# Reading a minibinder's interface with UPF0235 protein A8950_0881

A single tyrosine is the only aromatic residue in the site considered here on UPF0235 protein A8950_0881, from Alphaproteobacteria. The rest of the site's strands and loops mix charged side chains with small or nonpolar ones. The binder is a helical miniprotein of 79 residues.

Target sequence: MTPRQVFTSYPGGIRLRLRVQPKSRREGPQGFVAEPDGEWALKFGINAAPEDGKANAAILALLAKRLKVAKTAISVAAGAKDRRKLIDIRGHEGELAAALAAWLAPLCADSTEQES

Starting binder: SPAEERLVERLIAFLRANPRAQDALAMANMEGGLPPRMRRIARRAIRRLEPENPPPPGREDDEEEKAAVRREVARLEAQ

Computed backbone of the complex, before any changes:
Amino acid sequence: MTPRQVFTSYPGGIRLRLRVQPKSRREGPQGFVAEPDGEWALKFGINAAPEDGKANAAILALLAKRLKVAKTAISVAAGAKDRRKLIDIRGHEGELAAALAAWLAPLCADSTEQES
Amino acid sequence: SPAEERLVERLIAFLRANPRAQDALAMANMEGGLPPRMRRIARRAIRRLEPENPPPPGREDDEEEKAAVRREVARLEAQ
Repeated sequence: MTPRQVFTSYPGGIRLRLRVQPKSRREGPQGFVAEPDGEWALKFGINAAPEDGKANAAILALLAKRLKVAKTAISVAAGAKDRRKLIDIRGHEGELAAALAAWLAPLCADSTEQES
Repeated sequence: SPAEERLVERLIAFLRANPRAQDALAMANMEGGLPPRMRRIARRAIRRLEPENPPPPGREDDEEEKAAVRREVARLEAQ
């Protein structure tokens, strides 16, 4: 699998698939998981509970800082109270896709492949 | 297959008529709440719509949309 399998591009942004890992020592990308729909999601470490508004705020803050976009450009499209979340990130979709792929690439290179 | 393609097109028509249902379908599929056959069909329908339509805003309470989605999926599977 590649980093591009956890998000889709659309005119004006990207949509990222997350699976929240609660009570994580390190916040942010932790690896990948195959969801029941046959697609991949990014495992994302957060200290707060997935249904908590604090978890959503922390996710948005980390993404905004790492991708260098305004926090207002990022929203929870679905799954606000769920550990499975869809996140919208508005901006130049090509630049966002490249930045996200670069950020996640070390996780793919670490033999975190769930298929083997 | 031609039969699955027809189901994908019908599901797309439903989502175009019910734009707020798209995120509910995506979440139901992602959490495994659809019959296995319908998961592929839902995935294909969503992928075709996402590039054409901006994502709708997130919603806190979408139980009515989830129910509508599950009813439509069941109707399509029965055909």

Nothing here is measured: the structures are computed, and each effect on binding reflects how a predictive model rates the interface.

## Helix 2 and the loop after helix 3

What does M30L do in binder helix 2, where Met30 rests against the target's Arg17, Glu35 and Arg84? Predicted binding is weaker, and the starting design remains the current lead. The mutant cannot be placed reliably on the target. A flexible methionine may fit among these long side chains better than a branched leucine.

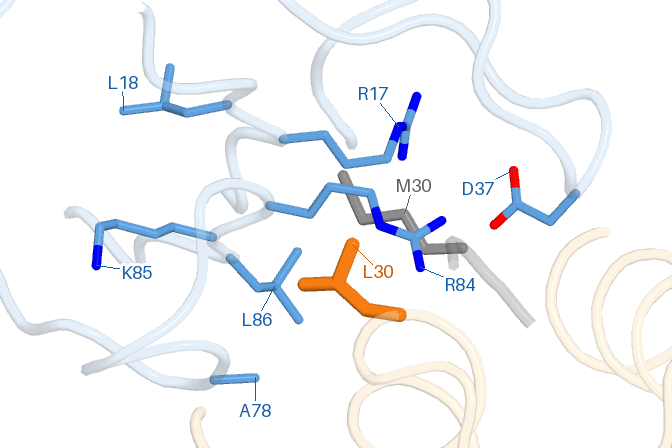
M30L is shown with the old side chain in gray, the new one in orange, and target residues including Arg17, Arg84 and Leu86 in blue. Dashes in these pictures mark polar contacts in a single prediction; the text goes by what most predictions agree on, which may be fewer bonds.

How does N53G fare, given that the binder's loop residue Asn53 has no lasting contact with the target? Predicted affinity rises sharply, and this mutant becomes the current lead. Gly53 only grazes target Tyr10, but binder Pro54 now lies against Tyr10 and Asp88, while binder Pro55 leaves Tyr10 and Arg15. Glycine probably permits a backbone shape that seats the loop better.

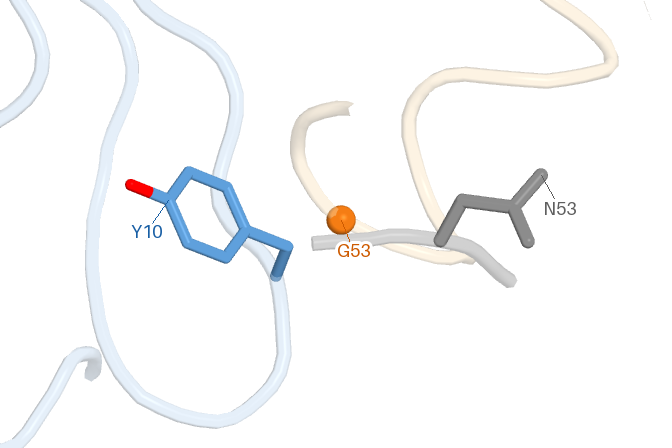
N53G is shown beside target Tyr10.

What about R59N, at another binder loop position with no regular partner on the target? Predicted binding is much weaker, so Arg59 stays. Asn59 finds no partner either, and the contacts do not explain the loss.

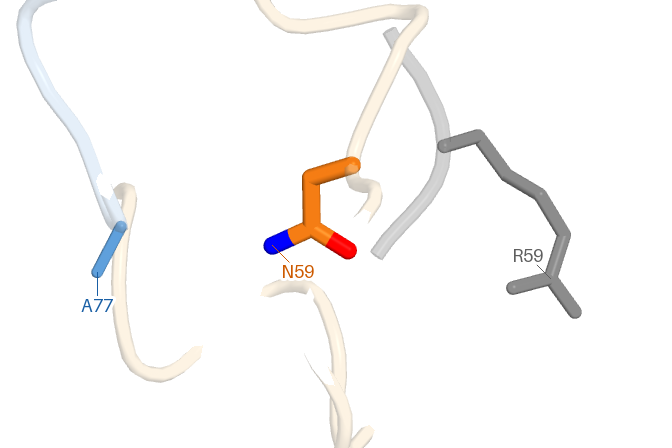
R59N is shown with target Ala77.

What happens when P54Y replaces the binder proline lying against target Tyr10 and Asp88? Predicted affinity is about the same, and the current lead keeps its proline. Tyr54 meets target Tyr10 and Arg15, and binder Glu50 gains a hydrogen bond to target Thr8. The mutant seems to trade one arrangement for another of similar worth.

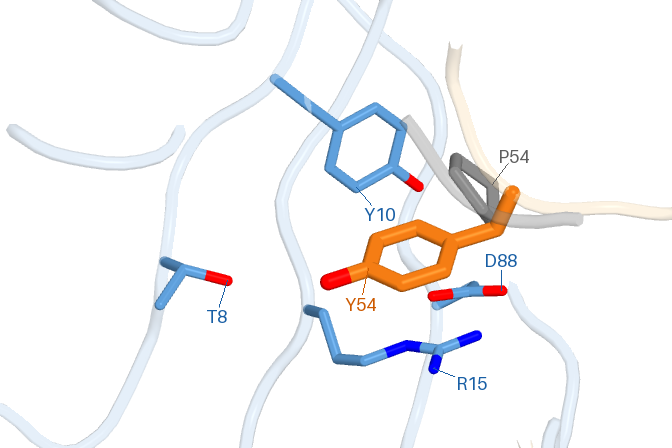
P54Y is shown among target Thr8, Tyr10, Arg15 and Asp88.

## Helix 3 and its neighbors

How does the binder respond to M30E with R43Y? Met30 contacts target Arg17, Glu35 and Arg84, while Arg43 in helix 3 forms a salt bridge with target Glu39 and a hydrogen bond to the backbone of Asp37. Predicted affinity falls steeply, and neither substitution is kept. No dependable bound structure emerges. Putting a charge in a packed position and removing a salt bridge could both hurt, but their effects cannot be separated.

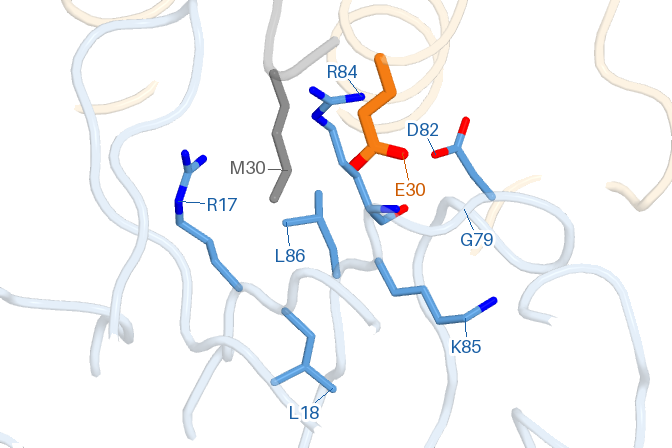
M30E is laid onto the earlier design's pose, near target Arg17, Arg84 and Leu86.

What follows from R39Y and R47K, both in helix 3? Binder Arg39 just brushes target Pro36, and binder Arg47 forms a salt bridge with target Glu39. The pair is predicted to weaken binding greatly, so both arginines remain. The mutant's position on the target is uncertain. Lysine keeps the charge but may lack arginine's reach, or the tyrosine ring may fit poorly.

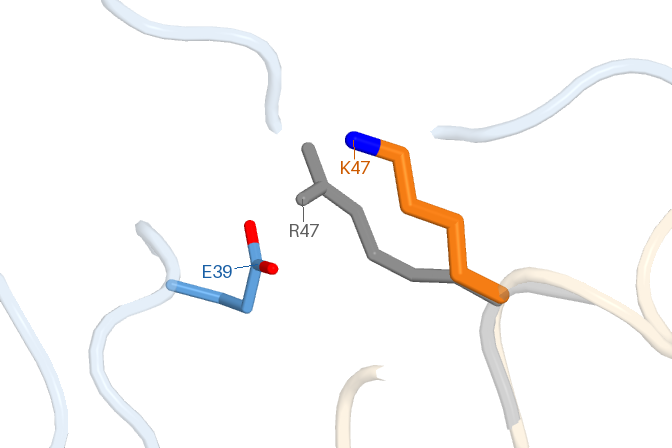
R47K is overlaid on the earlier design's pose beside target Glu39.

And P51R with E60G? Binder Pro51 in helix 3 lightly touches target Tyr10 and Pro11, while Glu60 in the binder's loop has no consistent contact. Predicted binding is much stronger, making this the current lead. Arg51 skims the target from Thr8 to Pro11, and Gly60 forms a backbone-to-backbone hydrogen bond with target Ala77. Binder Asp61 settles against target Ala78 and hydrogen bonds to the backbone of Gly79. Binder Glu50 gains its bond to Thr8, though Pro54 loses touch with target Asp88. Glycine may let the loop dock along the target strand, but neither substitution can be credited alone.

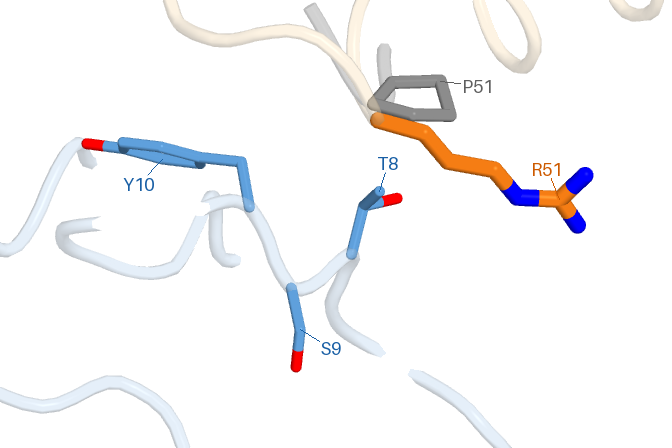
P51R is shown alongside target Thr8, Ser9 and Tyr10.

## Helix 2 and the surface around target Leu86

What comes of M27G with M30R? Binder Met27 covers target Ala78, Gly79, Arg84 and Leu86. Binder Met30 contacts Arg17, Glu35 and Arg84, and its backbone hydrogen bonds to Arg84. There is a large fall in predicted affinity, and the current lead stands. The mutant has no well-defined binding mode. Glycine strips away nonpolar surface and can loosen a helix, while Arg30 would face two target arginines, so either could be responsible.

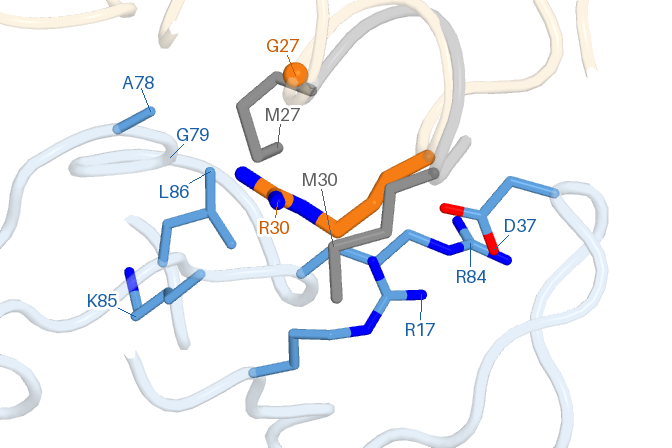
M27G and M30R are laid onto the earlier design's pose near target Arg17, Ala78, Arg84 and Leu86.

How do A26E and M27Q act together? Binder Ala26 scarcely reaches target Leu86, while Met27 spans Ala78, Gly79, Arg84 and Leu86. Predicted binding is far weaker, and the pair is dropped. The modelled complex is too uncertain to yield contacts. Both substitutions bring polar groups toward a largely nonpolar patch, where shedding their water would probably be costly.

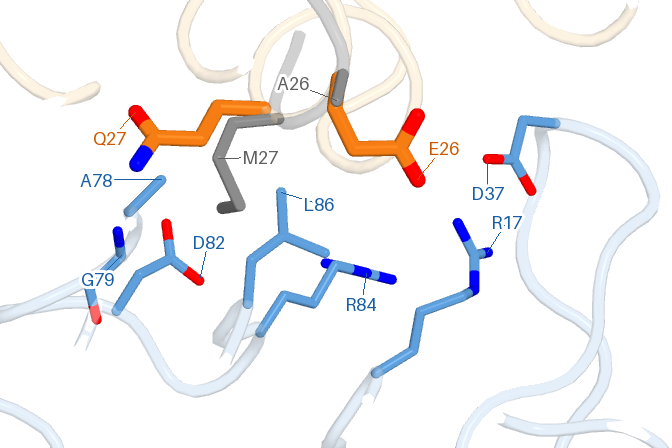
A26E and M27Q are overlaid on the earlier design's pose near target Ala78, Gly79, Arg84 and Leu86.

What is the effect of E31D with E52V? Binder Glu31 leans on target Arg84, close to the like charge of Asp82, and Glu52 in helix 3 grazes target Tyr10 and Pro11. Predicted binding is essentially unchanged, and neither is carried forward. Asp31 loses the Arg84 contact but remains near Asp82, and Val52 only brushes Pro11. The lost contacts appear to count for little.

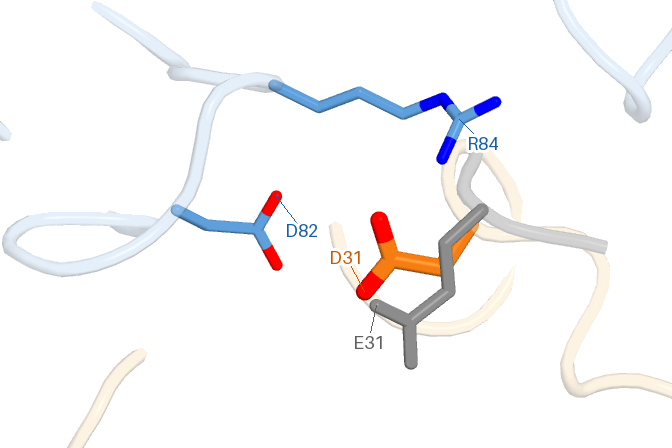
E31D is shown with target Asp82 and Arg84.

Where does N29L with E31K lead? Binder Asn29 sits against target Asp37, and Glu31 still touches target Arg84 near Asp82. The pair is predicted to strengthen binding and joins the current lead. Leu29 keeps the Asp37 contact, and Lys31 forms a salt bridge with Asp82. Elsewhere in the binder, Met30 reaches target Leu86, Pro55 returns to Tyr10, and Asp23 nears the like charge of Asp88. Binder Met27 and Glu50 lose their packing against Arg84 and Thr8, respectively. The gain could reflect the new charge pair or leucine's nonpolar, helix-favoring character; this mutant cannot say which.

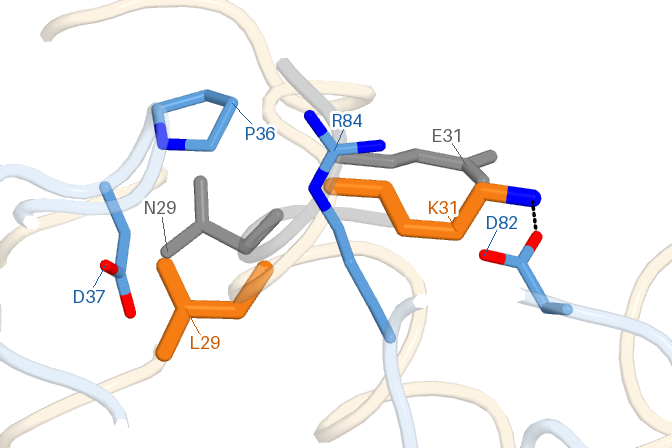
N29L and E31K are shown with target Pro36, Asp37, Asp82 and Arg84.

What if A26E is combined with K31E? Binder Ala26 makes only glancing contact with target Arg15 and Leu86, and Lys31 pairs with target Asp82. Predicted affinity falls, leaving the current lead in place. Glu26 forms a salt bridge with Arg15 and presses on Leu86, Glu31 faces the negative Asp82, and binder Met27 regains target Arg84. Crowding at position 26 is one possible cause, though the pair does not isolate it.

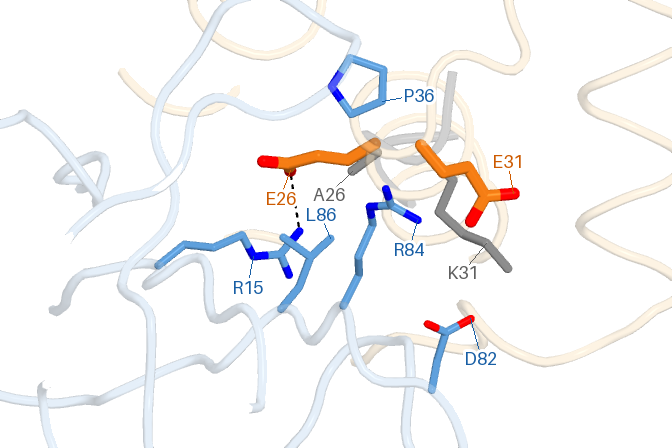
A26E and K31E are shown among target Arg15, Asp82, Arg84 and Leu86.

How about A26V with E50D? Binder Ala26 lies just within reach of target Arg15 and Leu86, and Glu50 in helix 3 hydrogen bonds to target Thr8. This mutant is predicted to bind much more weakly and is set aside. Val26 rests on Leu86, while the shorter Asp50 loses the hydrogen bond and hardly meets Thr8. Along binder helix 2, Asp23 meets target Leu86 and leaves Asp88, Met27 gains Gly79 and Arg84, and Met30 loses Glu35. Valine may shift the helix, the missing hydrogen bond may matter, or both.

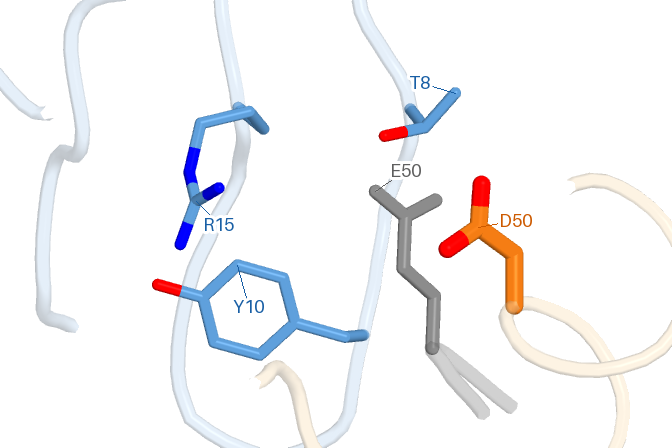
E50D is shown near target Thr8, Tyr10 and Arg15.

What does A26E do alone, replacing the binder alanine that skirts target Arg15 and Leu86? Predicted affinity drops a long way, so Ala26 stays. Glu26 again makes a salt bridge with Arg15 and lies against Leu86. That bridge apparently cannot repay the cost of fitting a larger, charged group beside a leucine. The contacts do not show why the loss is milder with K31E present.

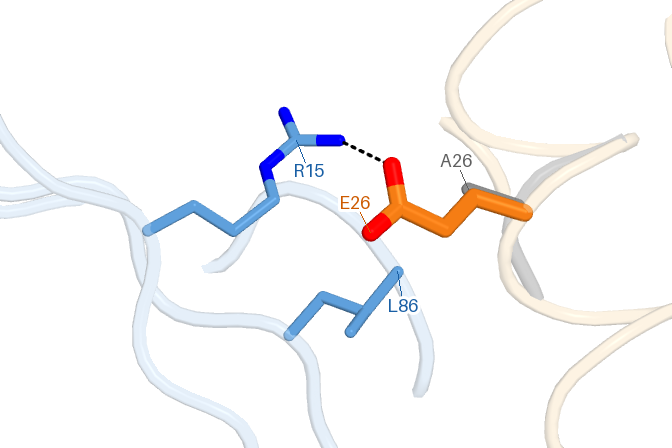
A26E is shown with target Arg15 and Leu86.

And M27Q by itself, with binder Met27 now resting on target Ala78, Lys85 and Leu86? It is predicted to weaken binding severely, and methionine is retained. No trustworthy placement is found for the mutant. Because glutamine is close to methionine in size, the position likely needs nonpolar character as well as length.

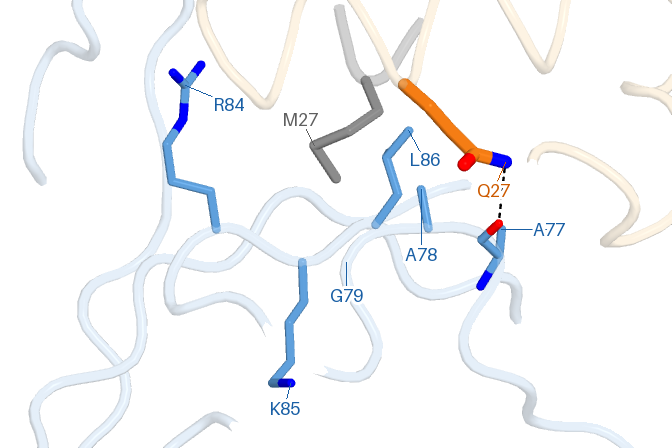
M27Q is shown near target Ala78, Lys85 and Leu86.

What does K31E do on its own, at the binder lysine that forms a salt bridge with target Asp82? Predicted affinity hardly moves, and the current lead keeps Lys31. Glu31 sits near the like charge of Asp82, and binder Met27 regains target Arg84. The salt bridge therefore seems dispensable, perhaps because water screens it. This points to N29L as the likelier source of the earlier gain, and to A26E as the cause of the loss when paired with K31E.

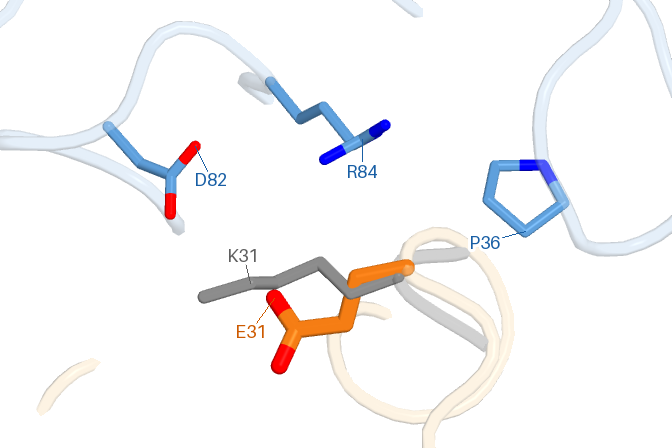
K31E is shown with target Pro36, Asp82 and Arg84.

## The whole interface

The best design of the series carries N29L, E31K, P51R, N53G and E60G. Its predicted binding is much stronger than that of the starting design, and its interface is modelled with confidence.

Final binder: SPAEERLVERLIAFLRANPRAQDALAMALMKGGLPPRMRRIARRAIRRLEREGPPPPGRGDDEEEKAAVRREVARLEAQ

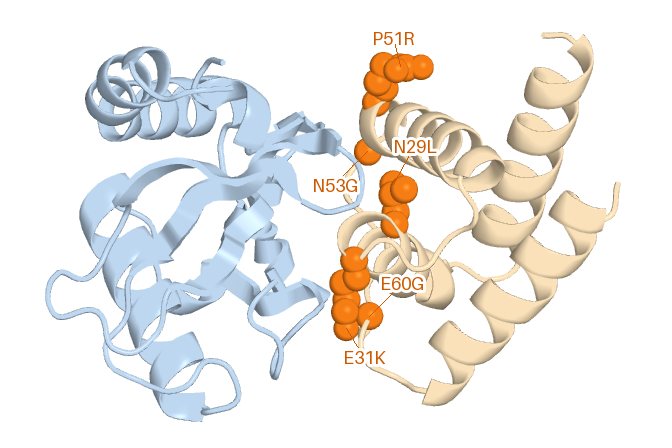
The final complex is shown with the target in pale blue, the binder in pale orange, and side chains that differ from the start as orange spheres.

What does this target want from a binder? On helix 2, the predictions favor flexible, nonpolar methionines at positions 27 and 30, around target Leu86, with a small alanine at 26. Binder Asp23 pairs with target Arg15, leucine appears preferable to asparagine at 29, and position 31 accepts either charge.

On helix 3, the favored design keeps long polar side chains: Arg43 for target Asp37 and Glu39, and Arg47 and Glu50 beside target Thr8. These positions change only in double mutants, so their individual worth is uncertain. In the following loop, the predictions favor glycine at 53, arginine at 59 and, in company with Arg51, glycine at 60. That loop lays Pro54 and Pro55 against target Tyr10 and hydrogen bonds to the target backbone at Ala77, Gly79 and Ala80.

The predictions argue against enlarging binder position 26, making 27 polar, or trading Met30 for leucine, and probably for a charged residue too. They also caution against judging a design by a new salt bridge, which can accompany unchanged or much weaker predicted binding.